Interviewer: Which surface of the target does the binder cover?

Designer: Mainly a helix and the following loop of a DUF4143 domain-containing protein, where small hydrophobic side chains lie among charged ones. All structures and binding effects here are computational predictions, not measurements.

Interviewer: The target is: MDTQTNTAADSLAEILHALRGIRAPIQQGEYDLHDLVRAALVESGIPCAHEVPLAPRCRIDLVCPGGIGIEIKRGQPDRKRIVMQLTRYAACGQISSLILVTERTVAVPNRIHGKPISCVCLNRLWGIAL

The starting 91-residue minibinder is: GPPSYSPYFNPSNMSPAFLAAADILFDPEGKSVEEQLKELRKKVKGEVPGKKLSKRELRIFLRALERKARRNGITENDRRLIEAIREILNQ

How would you classify the effect of the replacements Leu19Phe and Lys68Tyr?

Designer: Leu19, in the binder's first helix, touches target Asp35 and Ala39; Lys68, in its third, touches target Pro47. Predicted binding decreases. No reliable pose emerges to explain why.

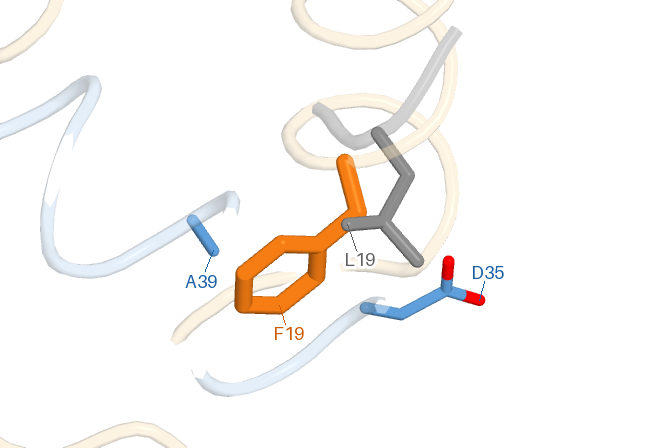
Leu19Phe overlaid on the earlier pose, with the old side chain gray, the new orange, and target Asp35 and Ala39 blue. Dashes in these pictures mark polar contacts in a single prediction; the discussion ignores those that don't recur across predictions.

Interviewer: What is the net effect of that pair plus Val48Gly?

Designer: Binder loop residue Val48 has no stable target contact. A net loss is predicted against the start. Placement remains uncertain, so loosening this loop apparently offers no rescue.

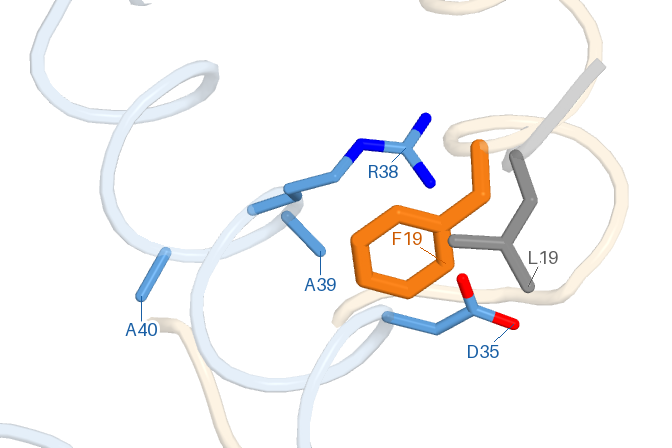
Leu19Phe overlaid near target Asp35, Arg38 and Ala39.

Interviewer: Do Ala17Ser and Ile60Val give the target a stronger partner?

Designer: Ala17 makes no lasting contact, while third-helix Ile60 meets target Glu43. The prediction is an equivalent partner. Valine keeps that contact, though the pose shifts and binder Tyr8 and Phe9 lose some of theirs. Neither replacement is kept.

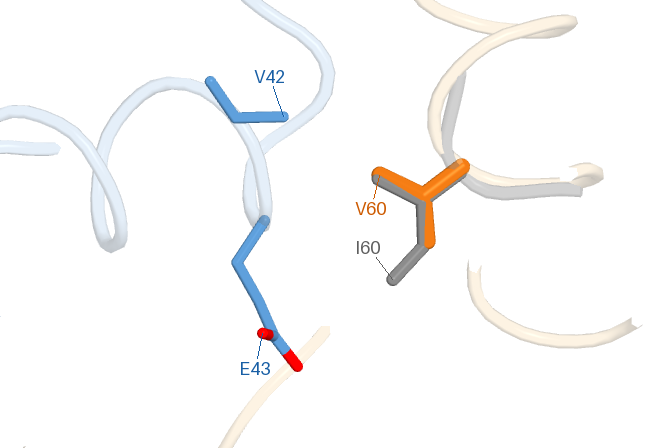
Ile60Val in the new pose, beside target Val42 and Glu43.

Interviewer: What would you expect from Leu19Phe, Ala64Gly and Lys68Tyr?

Designer: Third-helix Ala64 rests against target Glu43, with Leu19 and Lys68 placed as before. Expect much stronger binding. Phe19 meets target Asp35 and Arg38, with a backbone hydrogen bond to the latter, and Tyr68 covers target Gly45 and Pro47. Gly64 just grazes the target, and in the shifted pose binder Arg63 gains a salt bridge to target Glu43.

Only Ala64Gly separates this from the first candidate, so losing a methyl group probably lets the helix settle where both rings fit. All three carry forward in the best design so far.

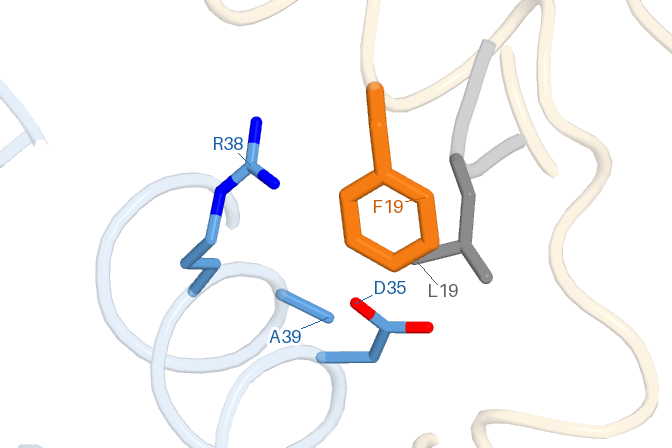
Leu19Phe beside target Asp35, Arg38 and Ala39.

Interviewer: Do Phe26Trp, Ile60Leu and Arg71Val weaken or strengthen the association?

Designer: First-helix Phe26 lies against target Val42, Gly45 and Pro47, and Ile60 against target Glu43. Third-helix Arg71 pairs with target Glu14 and hydrogen-bonds to the backbone of target Ser44 and Gly45. The modelled association weakens greatly, with no dependable pose. Valine cannot supply arginine's polar bonds, which may contribute.

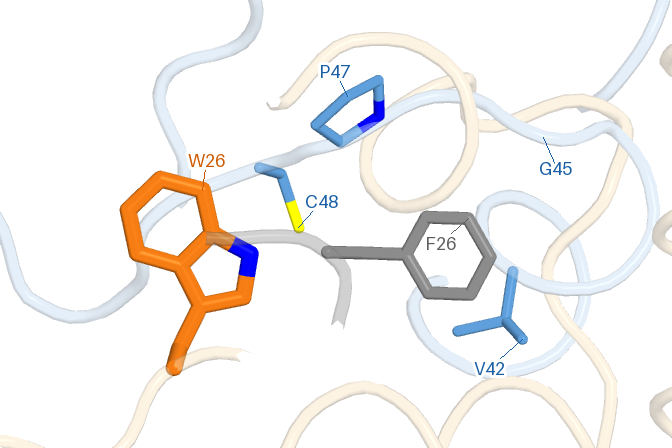
Phe26Trp overlaid near target Val42, Gly45 and Pro47.

Interviewer: How would you classify Ser6Met, Phe19Arg and Tyr68Phe?

Designer: Loop residue Ser6 brushes target Arg23 and Ile26; Phe19 and Tyr68 are the newly added rings. Predicted binding decreases sharply, leaving the pose unresolved. Arginine might be repelled by target Arg38, but its effect isn't isolated.

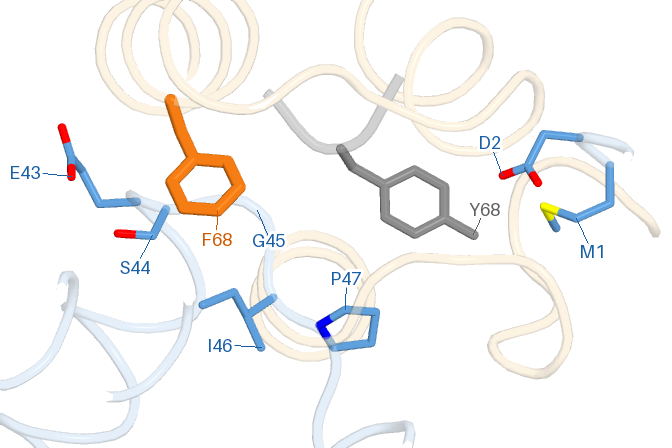
Tyr68Phe overlaid near target Met1, Asp2, Gly45 and Pro47.

Interviewer: What is the net effect of Pro3Met with Phe19Arg?

Designer: Pro3 lacks a steady partner, whereas Phe19 lies along target Asp35 and Arg38. A large net loss is computed, again without a clear pose. The replacement shared with the previous candidate, Phe19Arg, is the likelier cause.

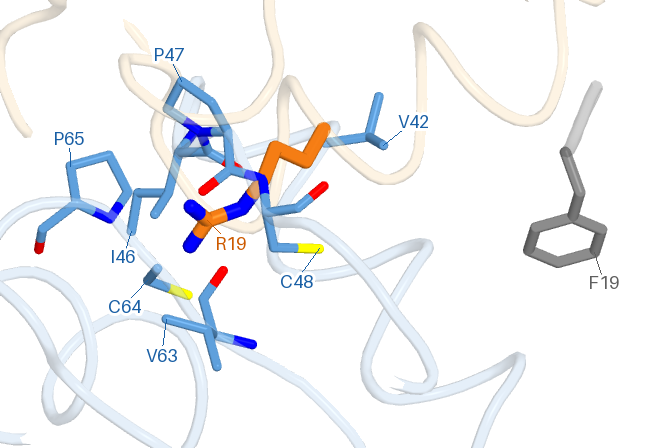
Phe19Arg overlaid near target Val42, Pro47 and Cys48.

Interviewer: Do Arg67Met and Gly73Lys make a stronger partner?

Designer: Third-helix Arg67 hydrogen-bonds to target Glu43's backbone and touches target Ser44; loop residue Gly73 has no regular contact. No, a far weaker one is predicted, with uncertain placement. Methionine's side chain cannot donate that bond, and the loop may need glycine's flexibility.

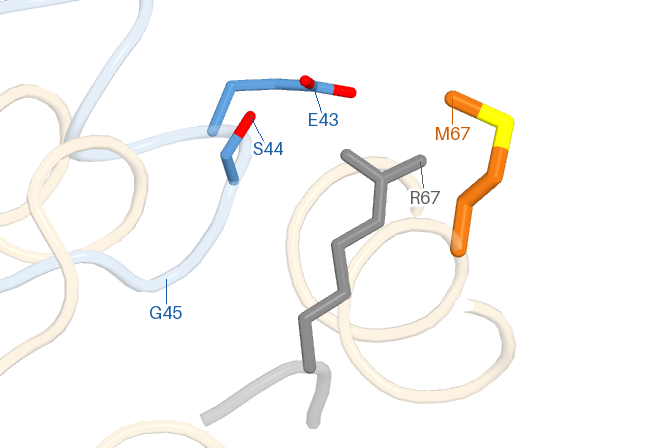
Arg67Met overlaid near target Glu43, Ser44 and Gly45.

Interviewer: What would you expect from Asp23Tyr, Pro28Phe and Ile60Tyr?

Designer: First-helix Asp23 forms a salt bridge with target Arg38 and a hydrogen bond with target His50. Pro28 touches target Cys48 and Ala49, and Ile60 target Glu43. Expect much weaker binding. No pose is convincing; lost charge pairing and crowding by three rings are both plausible.

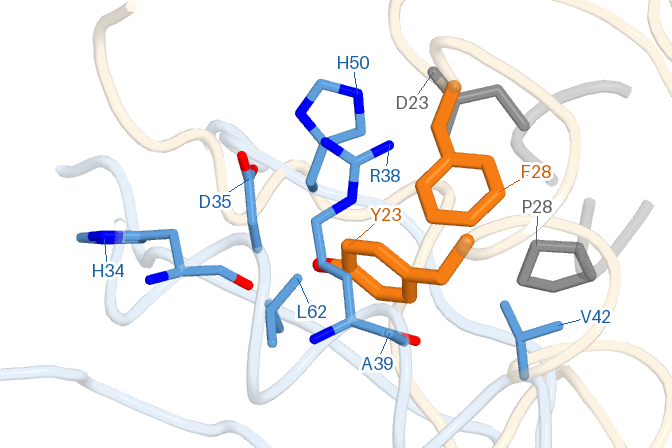
Asp23Tyr and Pro28Phe overlaid near target Arg38, Val42 and His50.

Interviewer: Do Pro2Val, Phe9Tyr and Phe61His weaken or strengthen binding?

Designer: Pro2 has no stable contact, loop residue Phe9 meets target Ala39, Ala40 and Glu43, and third-helix Phe61 meets target Val42. Together the replacements weaken predicted binding severely and leave the pose unsettled. More polar rings may suit this largely hydrophobic patch poorly.

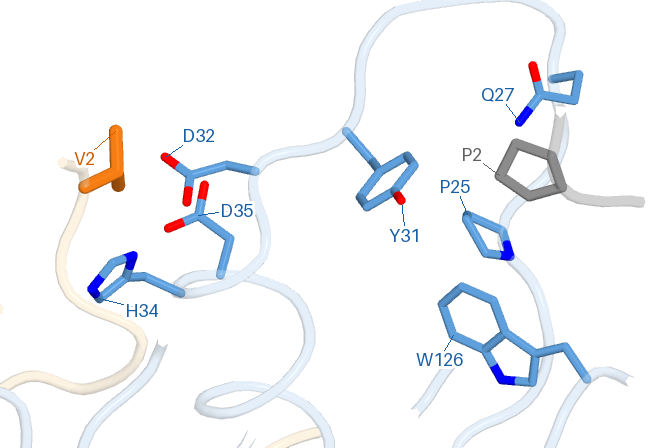
Pro2Val overlaid near target Pro25, Tyr31 and Asp35.

Interviewer: How would you classify Phe19Leu, Asp27Gly and Asn72Glu?

Designer: Phe19 contacts target Asp35 and Arg38, Asp27 now has no consistent partner, and Asn72 hydrogen-bonds to target Asn6. Computed binding decreases greatly. Without a trustworthy pose, reduced packing by leucine is only one possibility.

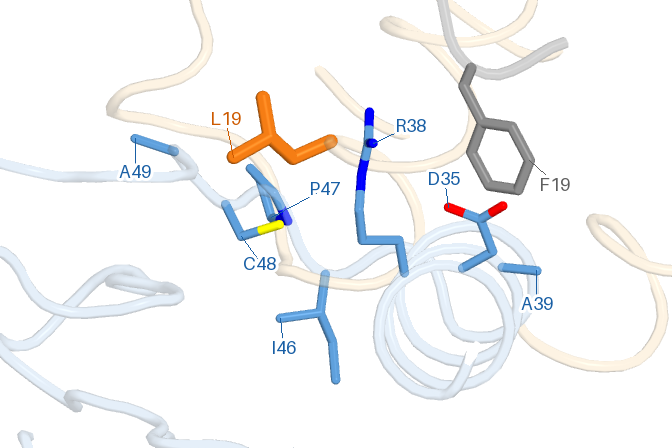
Phe19Leu overlaid near target Asp35, Arg38 and Ala39.

Interviewer: What is the net effect of Ala22Ile, Phe26Leu and Arg67Pro?

Designer: Ala22 skims target Val42, Phe26 rests against it, and Arg67 holds target Glu43's backbone. A large net loss is predicted, with no settled arrangement. Proline could disrupt the third helix, and isoleucine could crowd the interface.

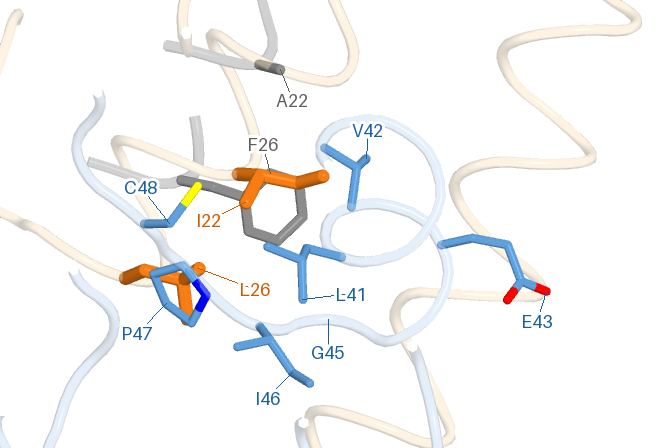
Phe26Leu and Ala22Ile overlaid near target Val42, Gly45 and Pro47.

Interviewer: Do Phe26Pro and Arg63His make a stronger partner?

Designer: Besides its packing, Phe26 shares a backbone hydrogen bond with target Cys48; Arg63 pairs with target Glu43. No, the modelled partner is far weaker, its position unclear. Proline lacks a backbone amide hydrogen, and mostly neutral histidine probably sacrifices the salt bridge.

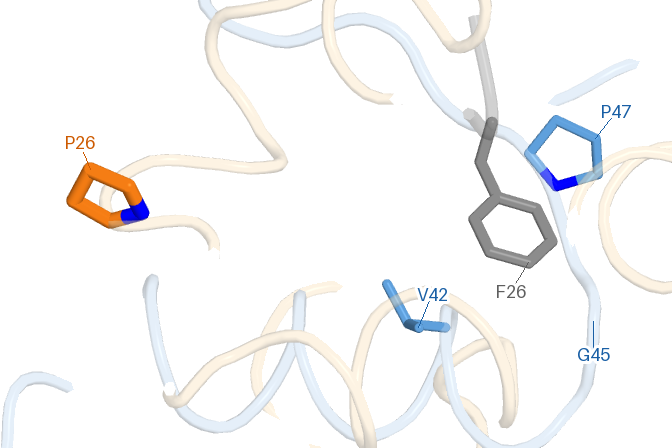
Phe26Pro overlaid near target Val42, Gly45 and Pro47.

Interviewer: What would you expect from Gly1Phe and Arg67Ser?

Designer: Gly1 makes no lasting contact, while Arg67 engages target Glu43 and Ser44. Expect weaker binding. Phe1 finds no steady partner, and Ser67 only grazes target Glu43 through Gly45. Serine seems too short to keep the hydrogen bond.

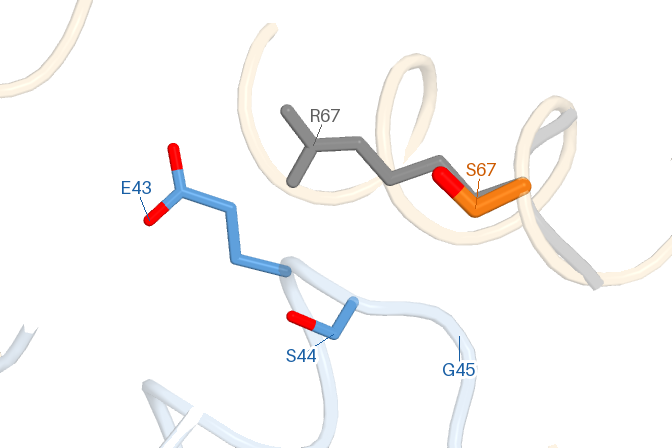
Arg67Ser beside target Glu43, Ser44 and Gly45.

Interviewer: Do Phe9Leu, Phe18Leu and Asn72Asp weaken or strengthen the association?

Designer: Phe9 and first-helix Phe18 both touch target Ala39, Phe18 also reaches target Val42, and Asn72 bonds to target Asn6. The predicted association weakens greatly, with no reliable pose. Leucines may cover those small side chains less fully.

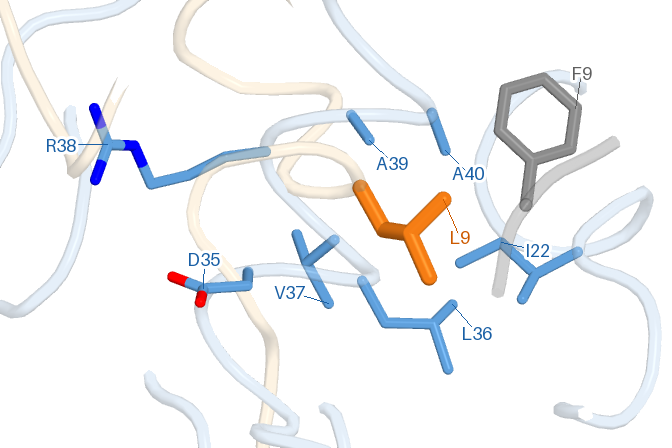
Phe9Leu overlaid near target Leu36, Ala39 and Ala40.

Interviewer: How would you classify Ser6Tyr with Phe26Val?

Designer: Ser6 lightly contacts target Arg23 and Ile26, while Phe26 spans target Val42, Gly45 and Pro47. Predicted binding decreases sharply, and placement is doubtful. Every candidate replacing Phe26 fares badly, suggesting a specific fit, though none changes it alone.

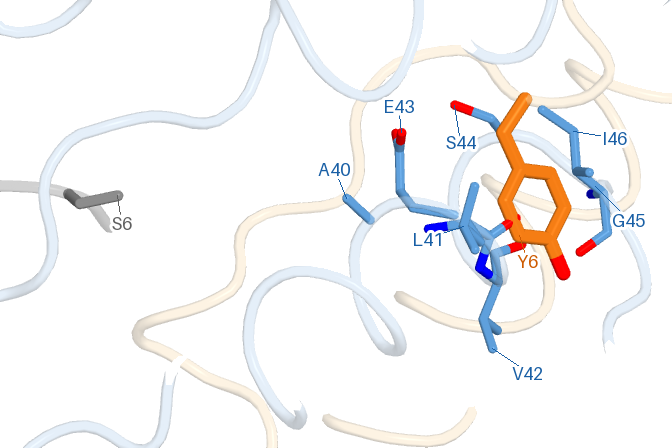
Ser6Tyr overlaid near target Val42, Glu43 and Ser44.

Interviewer: What is the net effect of Pro2Gln, Phe61His and Arg71Met?

Designer: Pro2 has no regular partner, Phe61 touches target Val42, and Arg71 links target Glu14, Ser44 and Gly45. A large net loss is computed, without a clear pose. Losing either arginine's charge or phenylalanine's hydrophobic packing could explain it.

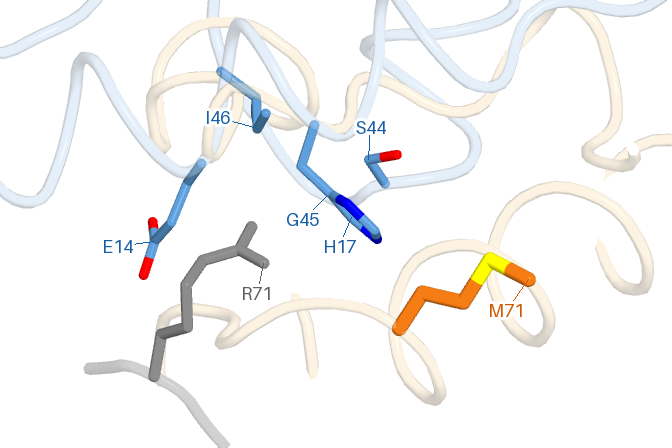
Arg71Met overlaid near target Glu14, Ser44 and Gly45.

Interviewer: Do Lys52Pro and Glu66Arg give a stronger partner than the best design so far?

Designer: Neither Lys52, in a loop, nor Glu66, in the third helix, steadily touches the target. Yes, a stronger partner is predicted, and both are kept. The pose shifts, but neither new residue makes a stable contact, so direct contacts don't explain the gain. Loop stiffening or better charge balance might contribute.

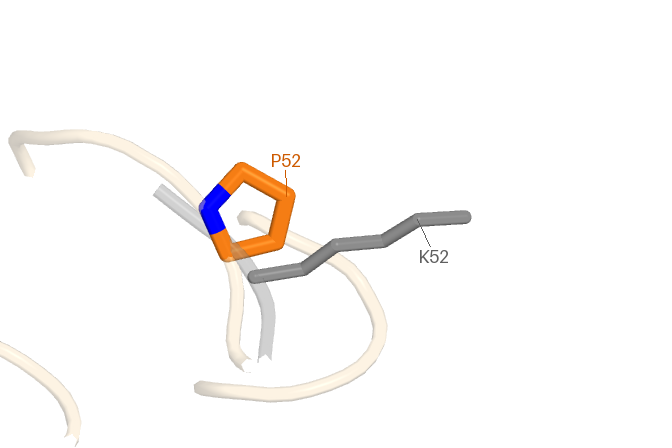
Lys52Pro, with no target residue close enough to draw.

Interviewer: Which design is best overall?

Designer: That last candidate, predicted to bind far better than the start, carries Leu19Phe, Lys52Pro, Ala64Gly, Glu66Arg and Lys68Tyr: GPPSYSPYFNPSNMSPAFFAAADILFDPEGKSVEEQLKELRKKVKGEVPGKPLSKRELRIFLRGLRRYARRNGITENDRRLIEAIREILNQ

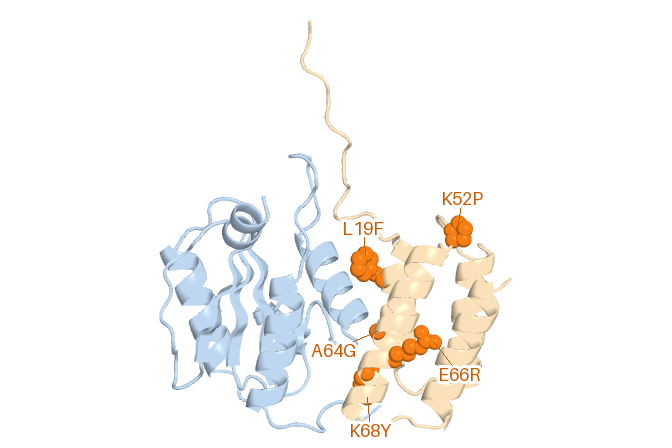
The final complex, with the target pale blue, the binder pale orange and side chains differing from the start as orange spheres.

Interviewer: What does this target want from a binder?

Designer: The predictions favor aromatic cover: binder Phe18 and Phe61 on target Val42, Phe19 along target Asp35 and Arg38, and Phe26 and Tyr68 over target Gly45 and Pro47. In the final model, Tyr68 also reaches target Met1 and Asp2. Among these candidates, the Phe19 and Tyr68 pair helps only with glycine at binder position 64.

Around those rings they favor complementary charges: binder Asp23 for target Arg38, Arg63 for target Glu43 and Arg71 for target Glu14, with Arg67 and Arg71 reaching the target backbone. They disfavor removing those arginines, replacing the interface phenylalanines or putting proline in the contacting helices, although that evidence comes from combined replacements.